The surface this binder covers is mostly helical, with a stretch of loop at one edge, and it mixes hydrophobic patches with acidic and basic side chains. It belongs to a DUF6396 domain-containing protein from Comamonas sp. NoAH, and the binder is a nanobody.

Target sequence: ADLGSPDGQAHVGDILIFDFKKRELGKSMLECAVAQNSALAAKNLADYHLIVSKDLALMLQALQKSTELGNSMAAFSLYRIFKSGDTGISEHAPITIDLERSRRYKKISDVLDQKPGAQLPEINSIVPLPPAPLPEWDGSFSFQRQPSAQ

Starting nanobody: QVQLQESGGGLVQAGGSLRLSCAASERISSFYAVGWFRQAPGREREFLAQIRIKYNYTYYAESVKDRTTISRDNAKNTVYLEMNNLNADDTGIYFCAATKYLAFSRSEHYDYWGQGTQVTVSS

Predicted structure:
């Protein structure tokens, strides 16, 4: 992979944070890569908020952004969080279990596994993060409408 | 096919120590977390410790934190559990578990499990 790409920058950002303790620089690199639509960088930023900042709201927002950009593992993490209430941040009480949000994130995770490269820009019209209420949803995704001409 | 193999179990005298190893079939850097659990006869599986591989961050169950250490050796692709000052309540089957997803202390959040290794503490 090209290390100058947004996903390459996501990897370098992790190394800066984990191996060299350059947390500010690594965080900034991840944020820049997210702005360039790296789902991996958004997922790595969620890990930063889980482990370093211990900020639940920012962790969930980063997981949501990673999911929007097509990362099935981020969707799966959100599925587990809403299914169990366990955020992985030991300093926080469990959040309220929300089985319908959990179910929607599981469907999203499964679909993203099946369609590498798919993105979900409409994610907040399907499963917005709390405190926003869940909208009605017909179970469909925009990328299911038209297969590529190939 | 992720495989985990525990070793180091057996008979230990009360007051002694154990050191268990968990060897993984793939690089441990591919996991989000590796944890240790145990199960005594007739009891539910109990969380002991986890290590979040990316940050080398460790967390321990309160009941054992004062005498337990989880660690890793990247070169040997192995995660260790050390526990001191053993007593009869520590008898049981010890499991290594791993996941590539967010997990904490709940066993259902771990996707890969070893076969377990028996530890028996005698007087």
């Amino acid at each position: 992979a090209d290390l100058g790409s947004p996903d390459g920058q996501a990897h370098v950002g992790d190394i800066l944070i984990f191996d060299f303790k350059k947390r500010e620089l690594g965080k900034s690199m991840l944020e820049c890569a997210v702005a360039q639509n790296s789902a991996l960088a958004a997922k790595n930023l969620a890990d930063y908020h889980l482990i370093v900042s211990k900020d639940l709201a920012l962790m969930l927002q980063a997981l949501q952004k990673s999911t929007e950009l097509g990362n099935s593992m981020a969707a799966f993490s959100l599925y587990r969080i809403f299914k169990s209430g366990d955020t992985g941040i030991s300093e926080h009480a469990p959040i309220t279990i929300d089985l319908e949000r959990s179910r929607r994130y599981k469907k999203i995770s499964d679909v993203l596994d099946q369609k590498p490269g798919a993105q979900l820009p409409e994610i907040n019209s399907i499963v917005p993060l709390p405190p926003a209420p869940l909208p009605e949803w017909d179970g469909s995704f925009s990328f299911q409408r038209q297969p590529s001409a190939q | 096919q992720v495989q985990l193999q525990e070793s180091g179990g057996g008979l230990v005298q009360a007051g002694g120590s154990l050191r268990l190893s968990c060897a993984a079939s793939e690089r441990i850097s591919s996991f989000y977390a590796v944890g240790w659990f145990r199960q005594a006869p007739g009891r539910e599986r109990e969380f002991l410790a986890q290590i979040r591989i990316k940050y080398n961050y460790t967390y321990y169950a309160e009941s054992v934190k004062d005498r337990t250490t989880i660690s890793r050796d990247n070169a040997k692709n192995t995660v260790y559990l050390e526990m001191n000052n053993l007593n009869a309540d520590d008898t049981g089957i010890y499991f290594c578990a791993a996941t590539k997803y967010l997990a904490f202390s709940r066993s259902e959040h771990y996707d890969y499990w070893g076969q377990g290794t028996q530890v028996t503490v005698s007087s």

All structures and outcomes here are predictions from computer-built interfaces, not measurements. Residues are numbered sequentially along each chain, without an antibody numbering scheme.

At the start, the binder's CDR2 loop faces target Asp14, Phe18, Asn44, Asp47 and Ile51. Its CDR3 runs from target Met73 and Phe76, past Arg80, to the loop around Asp86. Each round alters the running best, initially this starting design, and is compared with it.

What does Y101M, in CDR3, do in the first round?

Result: Predicted binding is about the same, so the starting design stays. Methionine lies against target Met73 and Phe76 just as tyrosine does, suggesting that this hydrophobic patch does not require an aromatic partner.

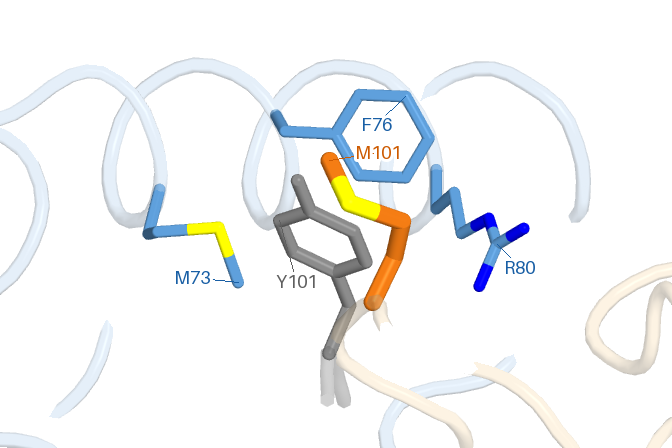
Y101M beside target Met73, Phe76 and Arg80, with the old side chain gray, the new one orange and target residues blue. Here and below, any dashes link polar atoms that lie close in one sampled model; some don't hold up in repeat predictions, and the text doesn't count them.

What happens when K54Y in CDR2 is paired with L102I in CDR3?

Result: The variant is a poorer predicted binder and is set aside. Binder Lys54 forms salt bridges with target Asp14 and Asp47 and a hydrogen bond with Asn44, while binder Leu102 rests against target Ser77 and Ile81. The variant cannot be placed reliably, so its contacts are unknown and neither replacement can be singled out.

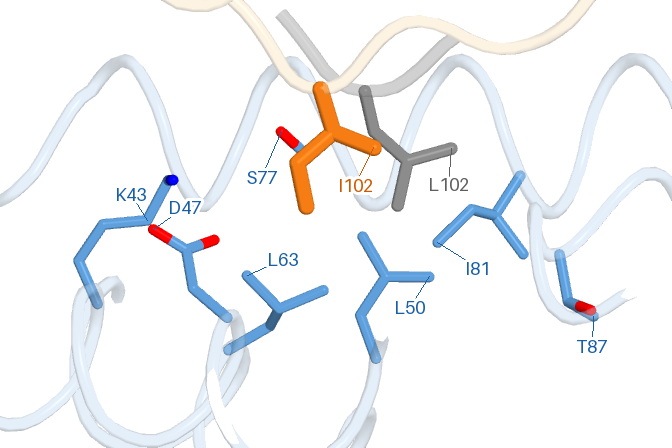
L102I with target residues including Leu50, Leu63, Ser77 and Ile81.

How does K54H fare on its own?

Result: It too gives a poorer predicted binder, with an uncertain position on the target. Histidine is shorter than lysine and mostly uncharged at neutral pH, so it is probably a weak partner for the target's two aspartates.

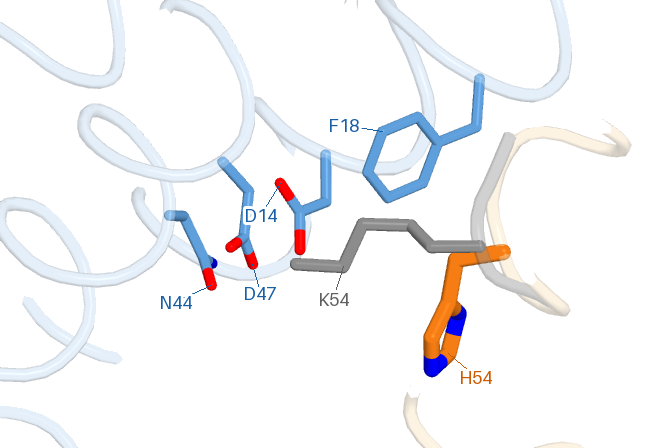
K54H laid onto the earlier design's pose, with target Asp14, Phe18, Asn44 and Asp47.

And K54T, a small polar residue at the same site?

Result: This is again a poorer predicted binder, with no dependable binding mode, and Lys54 stays. Tyrosine, histidine and threonine all lack lysine's flexible reach and steady positive charge, which suggests that this acidic spot wants both.

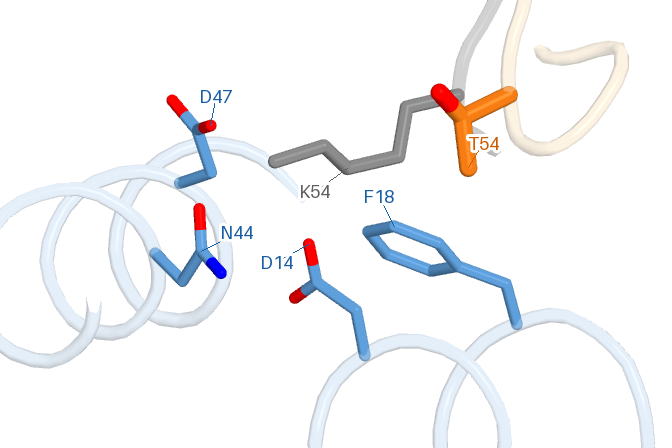
K54T laid onto the earlier design's pose, with target Asp14, Phe18, Asn44 and Asp47.

What comes of K100I and S105T, both in CDR3?

Result: The pair makes a better predicted binder and becomes the running best. Before and after, binder position 100 only grazes target Met73, and position 105 only grazes target Asp86. Isoleucine may suit a methionine neighbour better than lysine does, but the contacts do not explain the gain.

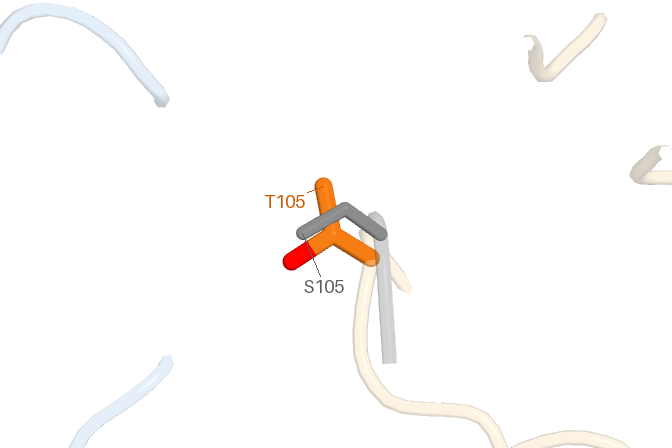
S105T, with no target residue near enough to be drawn.

What about Y57R in CDR2 together with H109N in CDR3?

Result: This design is a far better predicted binder, and both replacements are carried forward. Binder Arg57 keeps tyrosine's contact with target Ile51, although it comes near the like charge of target Arg23. Binder Asn109 retains histidine's packing and backbone hydrogen bond with target Arg80 and adds a hydrogen bond to Ser84. The backbones of binder Phe104 and Thr105 also gain hydrogen bonds to target Asp86. This richer polar network may account for the gain, though the credit cannot be divided.

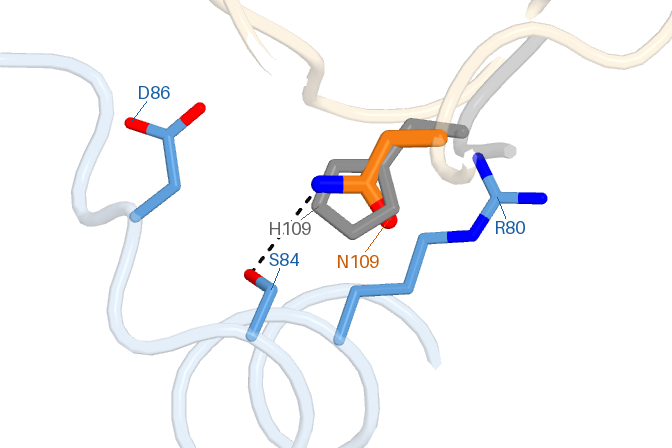
H109N with target Arg80, Ser84 and Asp86.

Where does R52I, in CDR2, take the design?

Result: To a better predicted binder, the new running best. Arginine touches target Ile51 and hydrogen-bonds to the backbone of Gly88; isoleucine keeps only the hydrophobic contact. The binder shifts, and new hydrogen bonds join its Tyr32 to target Asp47 and its Tyr55 to target Asp14. Giving up one bond may let the whole interface settle more favorably.

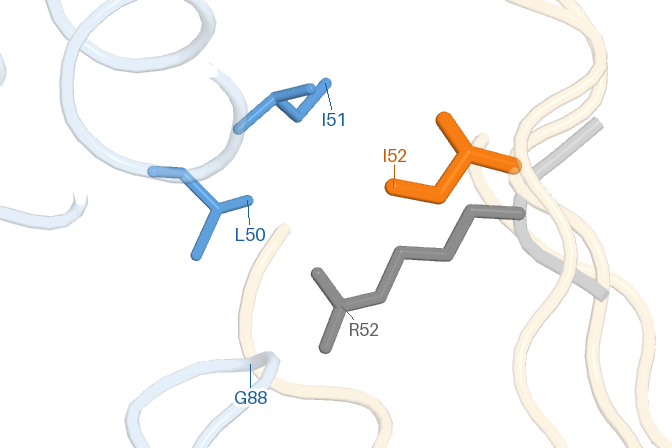
R52I with target Leu50, Ile51 and Gly88.

What follows from Y55L in CDR2 with R106Y in CDR3?

Result: A far poorer predicted binder emerges and is discarded. Binder Tyr55 hydrogen-bonds to target Asp14 and Asp47 and nestles against Phe18 and Ile51. Binder Arg106 lies along target Ser84 and Asp86, bonding to the latter through its backbone. Neither new residue holds a consistent contact, so two separate parts of the interface lose their grip.

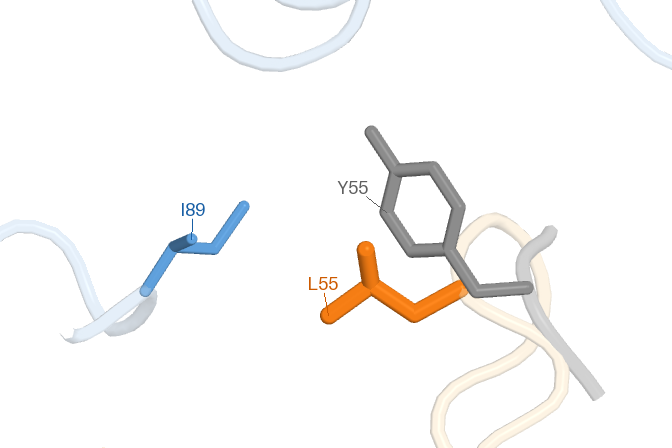
Y55L near target Ile89, with the old binder laid onto the new pose.

What does Y55L do alone?

Result: By itself it yields a far poorer predicted binder, so Tyr55 stays. Leucine still touches target Phe18, Asp47 and Ile51 but cannot hydrogen-bond to either aspartate. Binder Lys54 gains bonds to target Asn44 and Asp47, evidently without making up the loss. Hydrophobic bulk seems insufficient here.

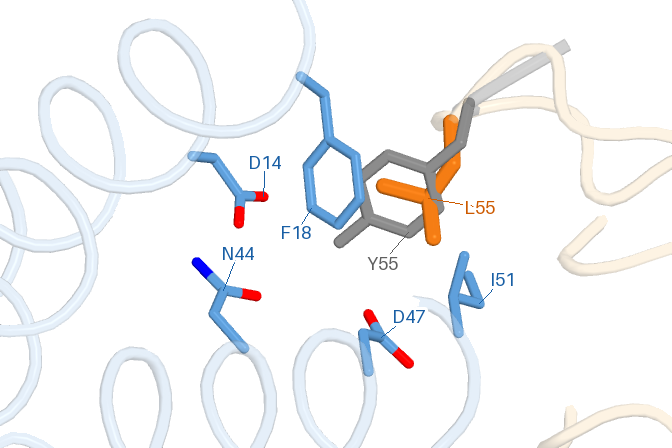
Y55L with target Asp14, Phe18, Asn44, Asp47 and Ile51.

How do Y32L in CDR1 and D111E in CDR3 compare?

Result: The variant is neither a better nor a poorer predicted binder, and the running best stands. Leucine gives up tyrosine's hydrogen bond to target Asp47 and only brushes Lys43 and Asp47. Glutamate preserves aspartate's salt bridge to target Arg80, while other CDR3 contacts rearrange. Both sites look tolerant, although opposing effects could be cancelling.

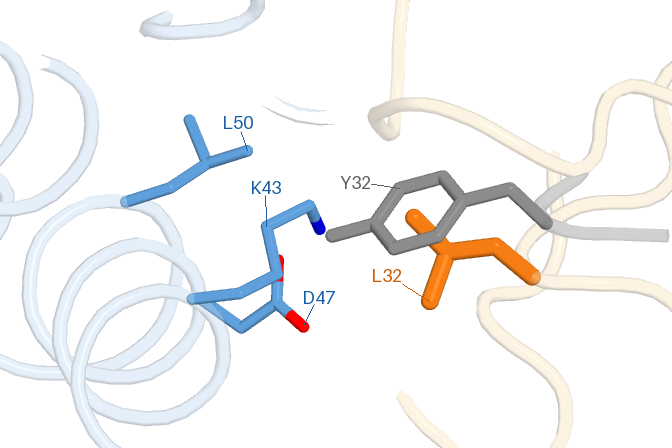
Y32L with target Lys43, Asp47 and Leu50.

What is the effect of T105E with R106Y, neighbours in CDR3?

Result: Together they make a far poorer predicted binder and are dropped. Binder Thr105 hydrogen-bonds to target Asp86 and contacts Gly88 and Ile89, whereas glutamate scarcely reaches Asp86. Tyr106 still meets target Ser84 and Asp86 but loses the backbone hydrogen bond. Adding a negative charge and removing a positive one beside an aspartate is plausibly unfavorable.

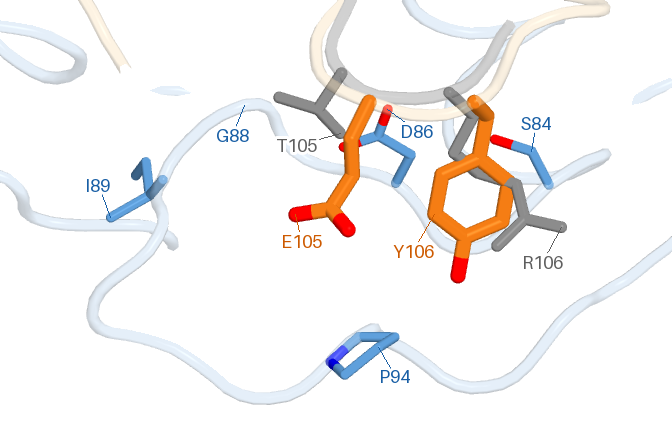
T105E and R106Y with target Ser84, Asp86, Gly88, Ile89 and Pro94.

What if I100V and N109G both shorten CDR3 side chains?

Result: The design is a far poorer predicted binder and is not kept. Valine touches target Met73 as isoleucine does. Glycine keeps the backbone hydrogen bond to target Arg80 but loses asparagine's packing there and its hydrogen bonds to Ser84 and Asp86. That makes position 109 the likelier cause, though this round does not isolate it.

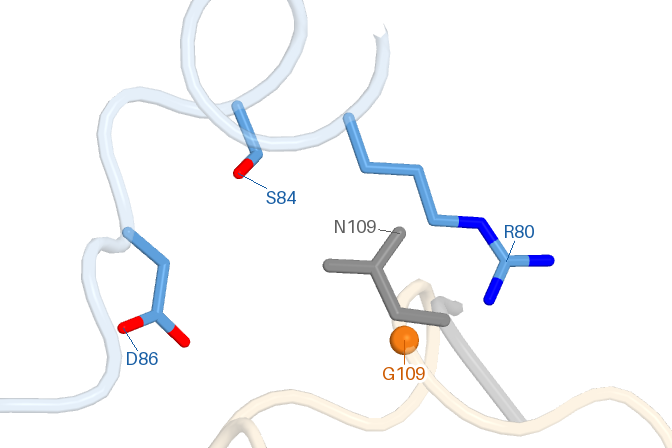
N109G with target Arg80, Ser84 and Asp86.

What does Y101A do, cutting a ring back to a methyl group?

Result: It produces a better predicted binder, which takes over as the running best. Tyrosine contacts target Met73, Phe76 and Arg80, and alanine only Phe76. Around it, binder Ile100 now reaches target Phe76, Leu102 reaches Ile81 and Glu108 reaches Ser84, while a few other contacts lapse. Since bulky methionine made no difference earlier, a small residue may be what lets the loop reseat.

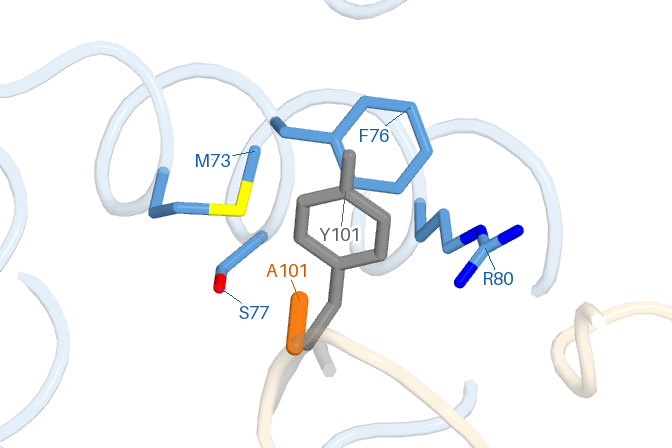
Y101A with target Met73, Phe76, Ser77 and Arg80.

How does CDR3 respond to F104L with N109I?

Result: The pair gives a far poorer predicted binder and is left behind. Binder Phe104 spans target Ser77, Arg80, Ile81 and Asp86, and binder Asn109 bonds to target Ser84 and Asp86. Leucine offers less surface and isoleucine has no polar group, but the modelled complex is too uncertain to show which matters.

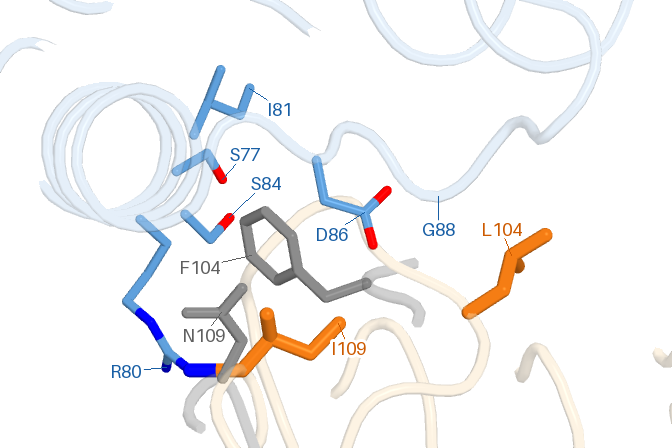
F104L and N109I with target residues including Arg80, Ile81, Ser84 and Asp86.

What about Y55F, which differs by a single hydroxyl?

Result: The variant is a far poorer predicted binder, and tyrosine remains. Phenylalanine loses the hydrogen bonds to target Asp14 and Asp47 and keeps contact only with Phe18. Taken with the leucine variant, this suggests that the hydroxyl anchors the side chain at the two aspartates.

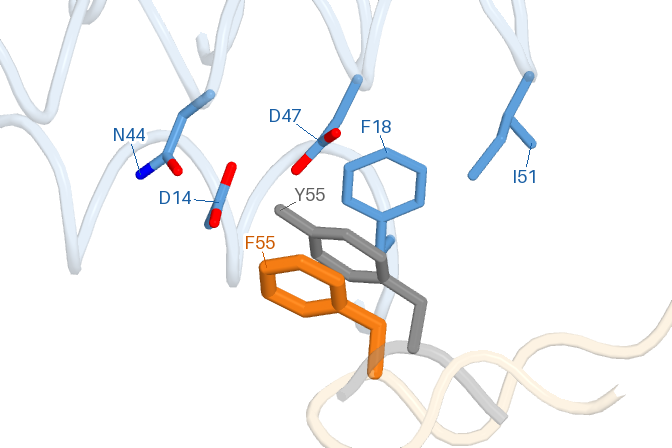
Y55F with target Asp14, Phe18, Asn44, Asp47 and Ile51.

What happens with I100P in CDR3?

Result: Proline makes a far poorer predicted binder, so Ile100 stays. Isoleucine covers target Met73 and Phe76, but proline reaches only Met73. Further along, binder Leu102 loses target Ile81 and binder Phe104 loses target Arg80, though each gains a contact elsewhere. Proline's constrained backbone may be reshaping the loop.

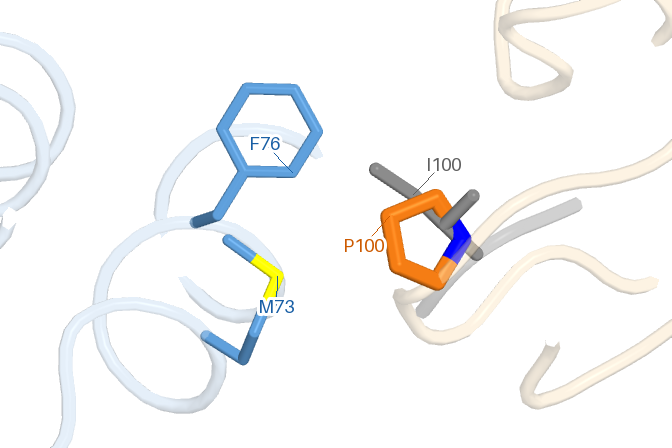
I100P with target Met73 and Phe76.

What do R106S and N109H, the latter restoring the starting residue, do in CDR3?

Result: This combination is a far poorer predicted binder and is not adopted. Serine has no lasting hold on the target, where arginine contacts Asp86 and bonds to it through the backbone. Histidine keeps asparagine's interactions with target Arg80 and Ser84 but not its hydrogen bond to Asp86. Both replacements thus loosen the hold on one aspartate, a plausible shared cause.

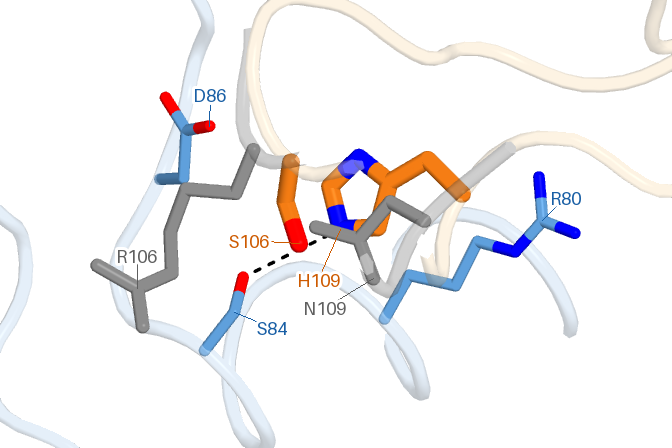
R106S and N109H with target Arg80, Ser84 and Asp86.

How does R57L, in CDR2, turn out?

Result: With leucine the design is a far poorer predicted binder, so Arg57 is retained. Arginine by now hydrogen-bonds to the backbone of target Phe18 while touching Ile51. Leucine contacts both residues but cannot make that bond, and several CDR3 contacts also disappear. Arginine's long reach and polar tip appear to matter.

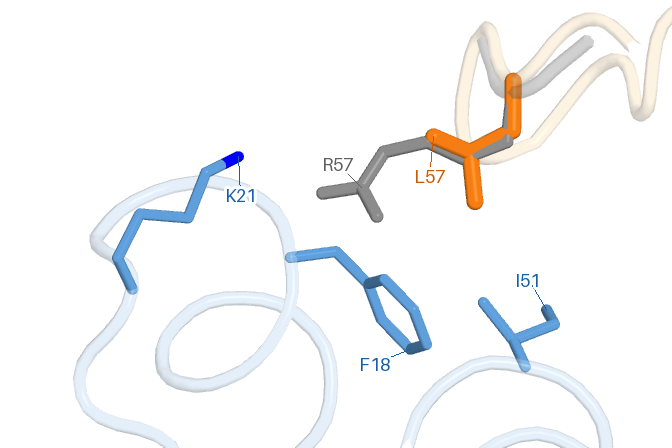
R57L with target Phe18, Lys21 and Ile51.

The overall best is the design from the Y101A round, carrying R52I, Y57R, K100I, Y101A, S105T and H109N. It is a far better predicted binder than the start, and its interface is modelled with confidence.

Final nanobody: QVQLQESGGGLVQAGGSLRLSCAASERISSFYAVGWFRQAPGREREFLAQIIIKYNRTYYAESVKDRTTISRDNAKNTVYLEMNNLNADDTGIYFCAATIALAFTRSENYDYWGQGTQVTVSS

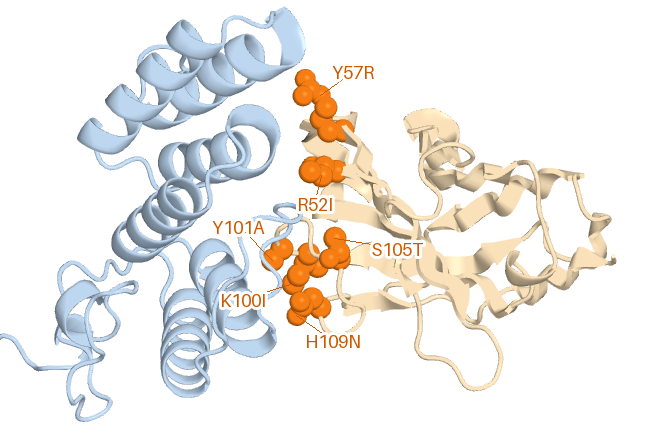
The whole final complex, with the target pale blue, the binder pale orange and the side chains that differ from the start as orange spheres.

So what does this target want from a binder? At target Asp14, Asn44 and Asp47, the predictions favor a positively charged lysine at binder position 54 and a hydroxyl-bearing tyrosine at 55. Beside them, they favor isoleucine at 52 against target Ile51, and arginine at 57 reaching the backbone of target Phe18.

In CDR3 they favor isoleucine at 100 and a small alanine at 101 over target Met73 and Phe76, with Leu102 and Phe104 covering the area around target Ile81. Target Arg80, Ser84 and Asp86 are best met by Thr105, Arg106, Asn109 and an acidic residue at 111. The evidence for 102, 104, 105, 106, 109 and 111 is less direct, since these changed only in pairs.

The predictions argue against removing the charge at 54 or the hydroxyl at 55, and against leucine at 57 or proline at 100. More tentatively, they discourage placing an acid beside target Asp86 or giving up the hydrogen bonds that hold it.